# Reading the interface of a minibinder for human LILRB1

Our target is an Ig-like C2-type domain of human leukocyte immunoglobulin-like receptor subfamily B member 1: LVVTGAYIKPTLSAQPSPVVNSGGNVILQCDSQVAFDGFSLCKEGEDEHPQCLNSQPHARGSSRAIFSVGPVSPSRRWWYRCYAYDSNSPYEWSLPSDLLELLVLG

Our starting binder is a 69-residue helical protein: MSEEEIRREVERLLEELIYASLEEALRIALRIAELLGGPVDIVYEVLTSGLSFAHILAMAEVLARIAAQ

Backbone model:
């Protein structure tokens, strides 16, 4: 793996928990270990075209983004990764976060 | 190309992204970078260094939003 211009992956976590009741919403938090302030959250699937959301920076200069996802259902796979980038130079991007899977009850 | 023409082309490319394969998404991302006068060689390196399909789409969308401003 050749990594040129790549930056250390962010941490993606679910608040309060990745275990979510059917029909519920959950907060996903993406934390960059580099001073990046642009973020994308992508819902991924084996056979699905990815769907991505970009952060709305309410806390300028913050290395954290918050996304609300849902309502969730057990009939779907809820797999996410996030990416961080420099909003002033959006050609500099992090490696992808580890995959976060939401576990839907019901 | 005028700014208006660039904006229209970027909007068309964003629509194409909805149905794009990985290879098409890469081509689209490179085209948007070119329209912005950005560093196409660097974009190519980043996107071909093992980044996921989602990464390509996310970057293309971010660049397109910048172009539309």
């Amino acid at each position: 793996l050749v990594v040129t211009g790549a930056y250390i992956k962010p941490t993606l976590s679910a608040q309060p928990s990745p275990v979510v009741n059917s029909g519920g919403n959950v907060i996903l938090q993406c934390d960059s270990q580099v001073a990046f302030d642009g973020f994308s959250l992508c819902k991924e699937g084996e056979d699905e075209h990815p769907q991505c959301l970009n952060s709305q920076p309410h806390a300028r200069g913050s290395s954290r983004a918050i996304f609300s996802v849902g309502p969730v259902s057990p009939s779907r796979r809820w797999w996410y990764r996030c990416y961080a980038y420099d909003s002033n130079s959006p050609y500099e991007w992090s490696l992808p976060s580890d995959l976060l899977e939401l576990l839907v009850l019901g | 190309m005028s700014e208006e023409e660039i904006r229209r082309e970027v909007e068309r490319l964003l629509e194409e992204l909805i149905y794009a394969s990985l290879e098409e998404a890469l081509r689209i991302a490179l085209r948007i970078a070119e329209l912005l006068g950005g560093p196409v060689d660097i974009v190519y390196e980043v996107l071909t260094s093992g980044l996921s399909f989602a990464h390509i789409l996310a970057m293309a969308e971010v660049l397109a939003r910048i172009a539309a401003q």

Let's look at the site. The target offers an aromatic surface of Y83, Y85, Y91 and W93, with P90 alongside, and a second patch around H49, P50 and C52. The binder lays helix 4 across both, while backbone groups around the end of helix 1 hydrogen-bond to target H49.

Every structure and outcome here comes from computation, and none from experiment. We compare each variant with the working design, the best one so far.

## 1. F53L+L57F+E61Q

We begin with F53L+L57F+E61Q, whose predicted effect is probably negative. In helix 4, the smaller L53 keeps target P50 but loses H49. F57 meets both, as leucine does, and position 61 remains marginal. Reduced packing may matter, but we cannot separate the three edits, and we keep the starting design.

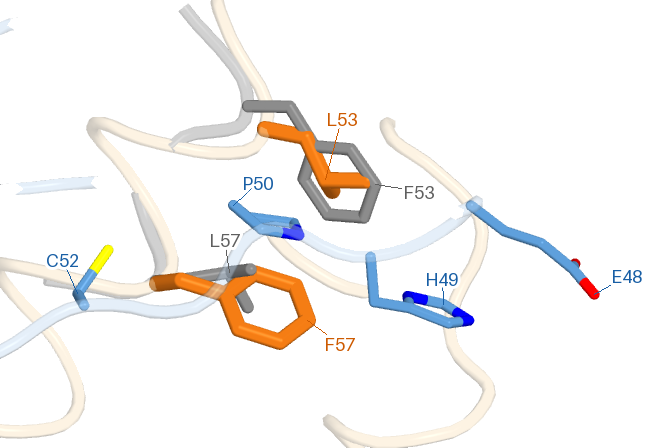
Binder edits L57F and F53L appear with old side chains in gray, new ones in orange, and target E48, H49, P50 and C52 in blue. Dashes in these pictures mark polar contacts in a single prediction; the text counts only contacts that most of the models share.

## 2. I66V

I66V leaves predicted binding about the same. Near the end of helix 4, the shorter valine only grazes target P90, while binder V62 picks up that proline, perhaps compensating. We retain isoleucine.

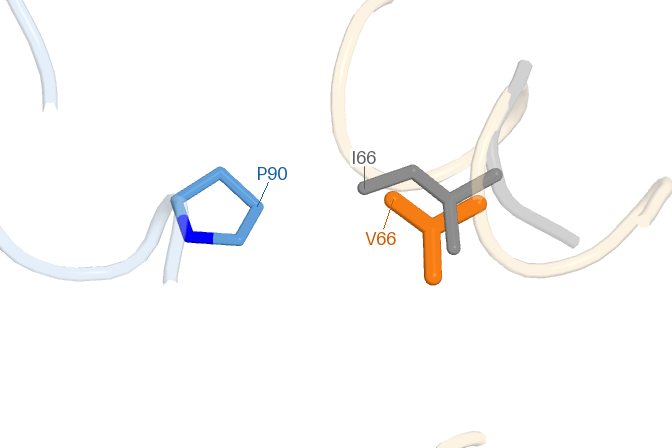
Binder edit I66V is shown beside target P90.

## 3. S49L+F53Y+V62N

S49L+F53Y+V62N is predicted to weaken binding greatly. The binder can no longer be placed reliably, so we have only the old contacts. S49 is peripheral, F53 rests on target H49 and P50, and V62 lies against target Y85 and W93. Polar asparagine may suit those rings poorly, though any of the edits could contribute.

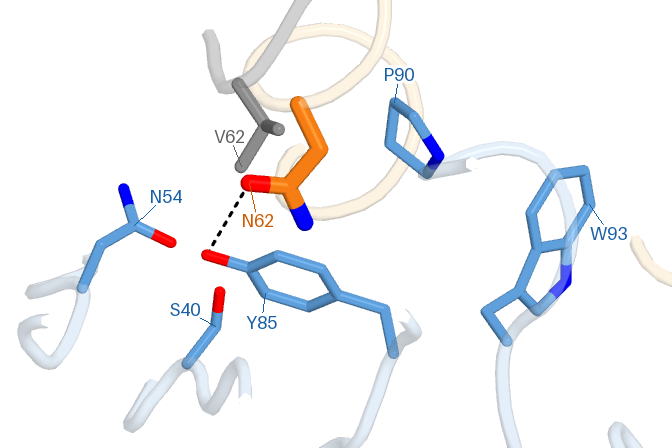
Binder edit V62N is shown with target N54, Y85 and W93.

## 4. A33F+H55M

A33F+H55M is computed to be strongly unfavorable. In helix 2, A33 skims target Y91, and phenylalanine finds no lasting partner. In helix 4, M55 keeps histidine's contacts with target Y83 and W93 and adds T4. However, binder V43 leaves target Y91, and binder F53 leaves target H49 and P50, suggesting that the helices sit differently.

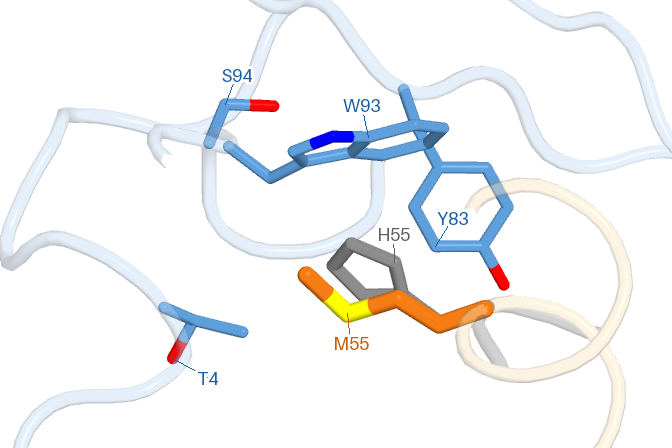
Binder edit H55M appears among target T4, Y83 and W93.

## 5. L57I

L57I is predicted to strengthen binding. This helix 4 residue still lies against target H49 and P50, and now reaches C52 too. Leucine and isoleucine are the same size, so the likely explanation is shape: branching nearer the backbone seems to fit this patch better. This becomes the working design.

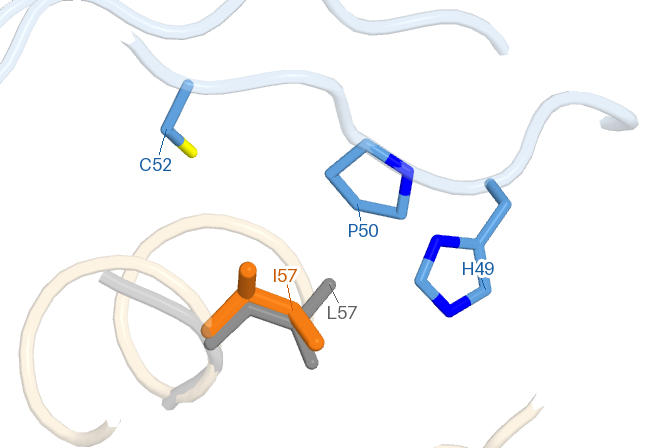
Binder edit L57I is shown with target H49, P50 and C52.

## 6. V62A+I66K

For V62A+I66K, the predicted effect is roughly neutral. Alanine keeps target Y85 and W93 but gives up N54. Lysine preserves the contact with target P90 and adds a hydrogen bond to the backbone of target N88. Loss and gain may cancel, and we carry neither edit forward.

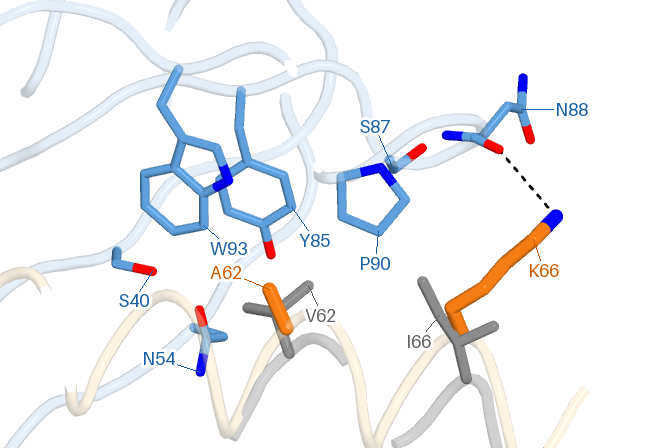
Binder edits V62A and I66K appear with target N54, Y85, N88, P90 and W93.

## 7. I18R+A54E+H55M

With I18R+A54E+H55M, the predicted effect is strongly negative. Position 18 keeps its backbone hydrogen bond to target H49, and M55 stays on target Y83 and W93. But glutamate at 54 brings a negative charge close to target E44, where alanine brings none. Repulsion is plausible, and binder S52 and I57 also lose target Y83 and C52, respectively.

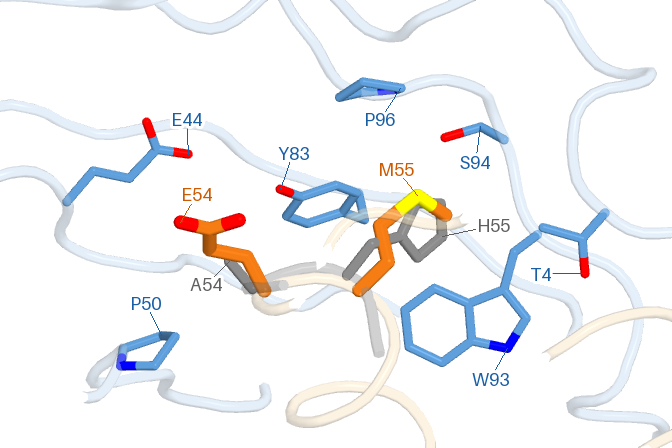
Binder edits A54E and H55M are shown with target E44, P50, Y83 and W93.

## 8. S52M

S52M makes little difference to computed binding. In the loop before helix 4, serine's hydrogen bond to target Y83 gives way to methionine packing against target R81 and P96. That bond appears replaceable, but the working design stays as it is.

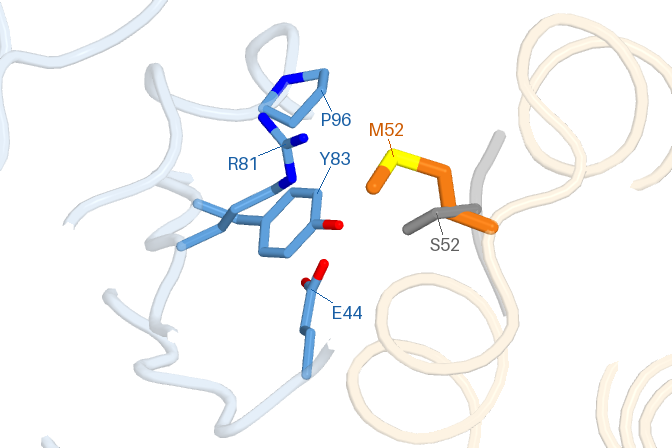
Binder edit S52M appears beside target R81, Y83 and P96.

## 9. L35K+V46G+H55M

L35K+V46G+H55M is computed to be unfavorable. Position 35 has no stable target contact either way, and M55 again meets target Y83 and W93. Glycine at 46 removes packing against target G5 and may destabilize helix 3. Binder I18 also loses its backbone bond to target H49. All three variants containing H55M fare worse, although none isolates it.

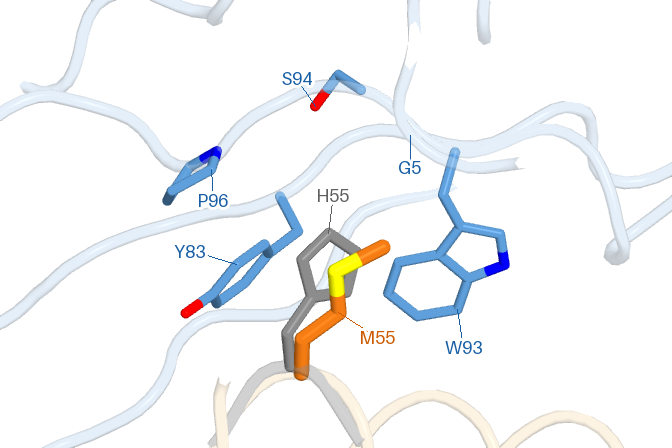
Binder edit H55M is shown with target G5, Y83 and W93.

## 10. I57W+M59S

I57W+M59S is predicted to weaken binding substantially. Despite its size, tryptophan keeps only target H49 and P50, losing C52. Serine retains target W93 but not Y91, and binder H55 also comes off target W93. Helix 4 may now have too much bulk in one place and too little in another.

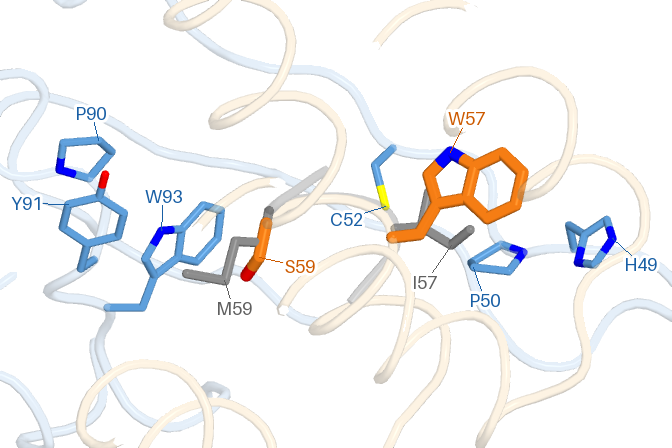
Binder edits I57W and M59S appear with target H49, P50, C52, Y91 and W93.

## 11. G38S+H55Y+V62Y

Next is G38S+H55Y+V62Y, with a large negative predicted effect. No dependable arrangement of the complex emerges. In the working design, loop residue G38 hardly reaches target Y91, whereas binder H55 and V62 both press against target W93. Two tyrosines might overcrowd that surface.

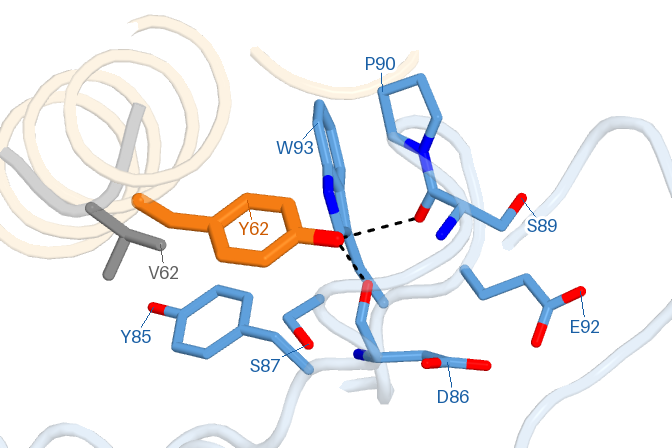
Binder edit V62Y is shown near target Y85, P90 and W93.

## 12. A54R+H55P+V62I

A54R+H55P+V62I is computed to be highly unfavorable. The binder's placement is again uncertain. Arginine replaces an alanine tucked against target C42, E44 and P50, and isoleucine adds bulk near target Y85. Proline removes histidine's ring and may distort helix 4, since it lacks a backbone amide hydrogen.

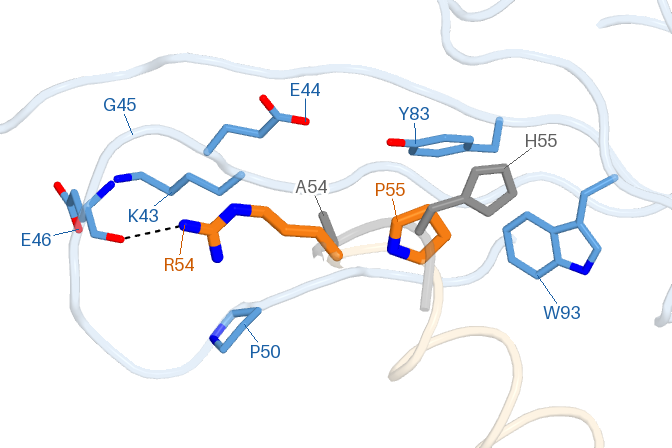
Binder edits A54R and H55P appear with target E44, P50, Y83 and W93.

## 13. I42R+S49R

For I42R+S49R, the predicted effect is positive. The old helix 3 residues make little or no target contact. Both arginines hydrogen-bond to the backbone of target G5, and R42 also packs against it and forms a salt bridge with target E92. Long, charged side chains apparently reach polar partners that the shorter ones miss. We carry the pair forward without knowing each edit's share.

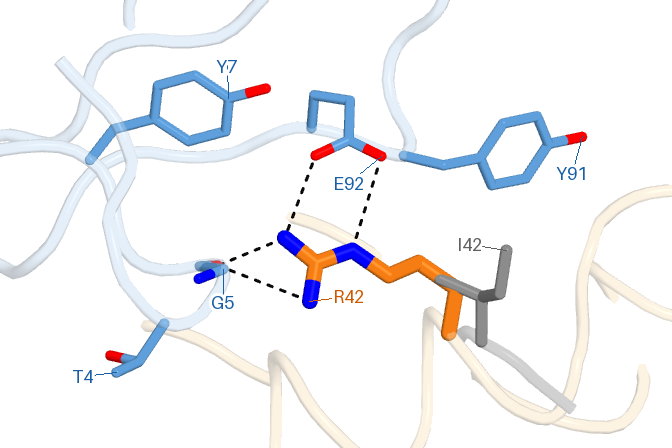
Binder edit I42R is shown with target G5, Y91 and E92.

## 14. M59D

M59D alone is predicted to weaken binding sharply. Methionine lies on target W93, and with aspartate we get no trustworthy bound structure. The likely reason is the cost of stripping water from a short, charged side chain against an aromatic surface.

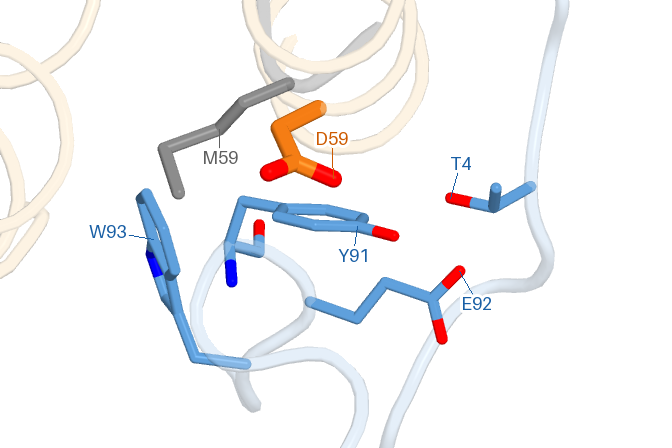
Binder edit M59D appears near target Y91, E92 and W93, with the old binder laid onto the new pose.

## 15. I18K+G38Y+F53L

I18K+G38Y+F53L is computed to be favorable. K18 preserves the backbone bond to target H49, and L53 this time keeps both H49 and P50. Y38 covers target P90 and Y91, where glycine offers almost nothing, and binder R42 and M59 join it on Y91. This packing may outweigh the hydrogen bonds lost from binder L17 and S52, though no edit is isolated. All three enter the working design.

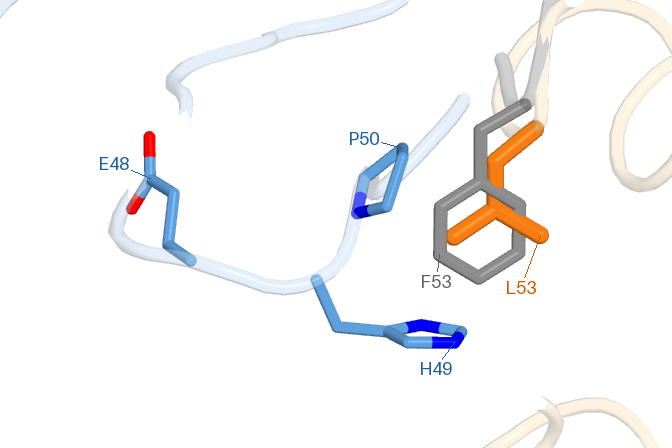
Binder edit F53L is shown beside target E48, H49 and P50.

## 16. V43W+A54V

V43W+A54V has a strongly negative predicted effect. In helix 3, W43 keeps target Y91 and adds P90, while V54 retains alanine's partners. Yet binder Y38 and R42 both lose their packing against target Y91, and R42 its packing against target E92. The added bulk may displace useful neighbors, and we keep neither edit.

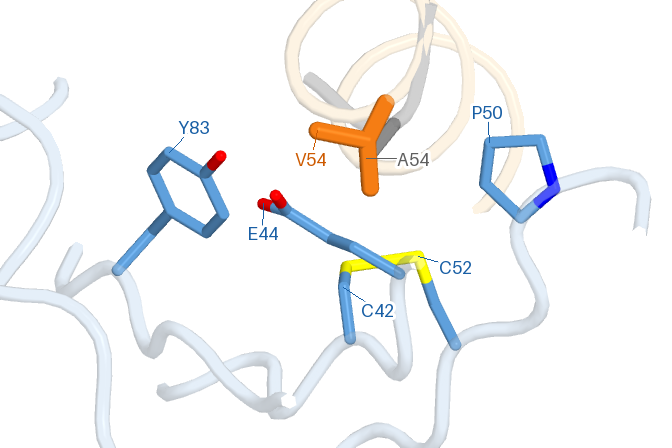
Binder edit A54V appears with target C42, E44 and P50.

## What this target wants

The best design overall carries I18K+G38Y+I42R+S49R+F53L+L57I and is predicted to bind far better than the start: MSEEEIRREVERLLEELKYASLEEALRIALRIAELLGYPVDRVYEVLTRGLSLAHIIAMAEVLARIAAQ

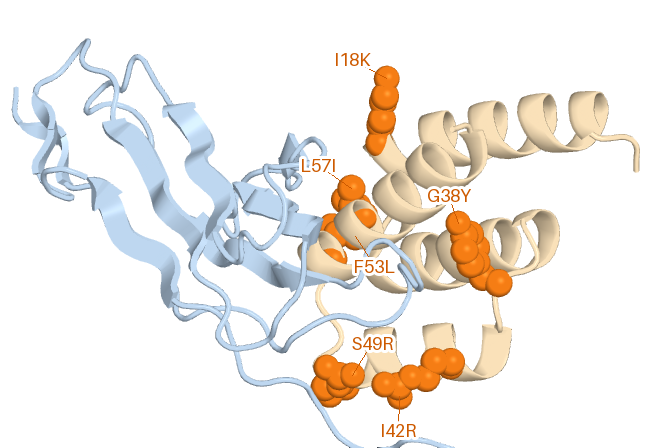
The final complex shows the target in pale blue and the binder in pale orange, with side chains that differ from the start as orange spheres.

The predictions favor a closely fitted helix 4. Against target H49 and P50, that means leucine or phenylalanine at binder position 53, a small alanine at 54 and isoleucine at 57. Around target W93, it means keeping binder H55, A58 and M59, with a compact nonpolar residue at 62. Single edits support the choices at 57 and 59, while the rest are inferred from contacts and combined edits.

Around this core, the predictions favor backbone hydrogen bonds from binder positions 18 and 20 to target H49, and packing around target Y91 from binder Y38, P39, V43 and L63. They also favor the arginine pair: in the final model, R42 forms a salt bridge with target E92, and R49 bonds to the backbone of target W93.

They argue most directly against aspartate at binder position 59. More tentatively, they suggest avoiding bulk or charge at 54, replacements for H55, tryptophan at 43 or 57, and asparagine or larger side chains at 62.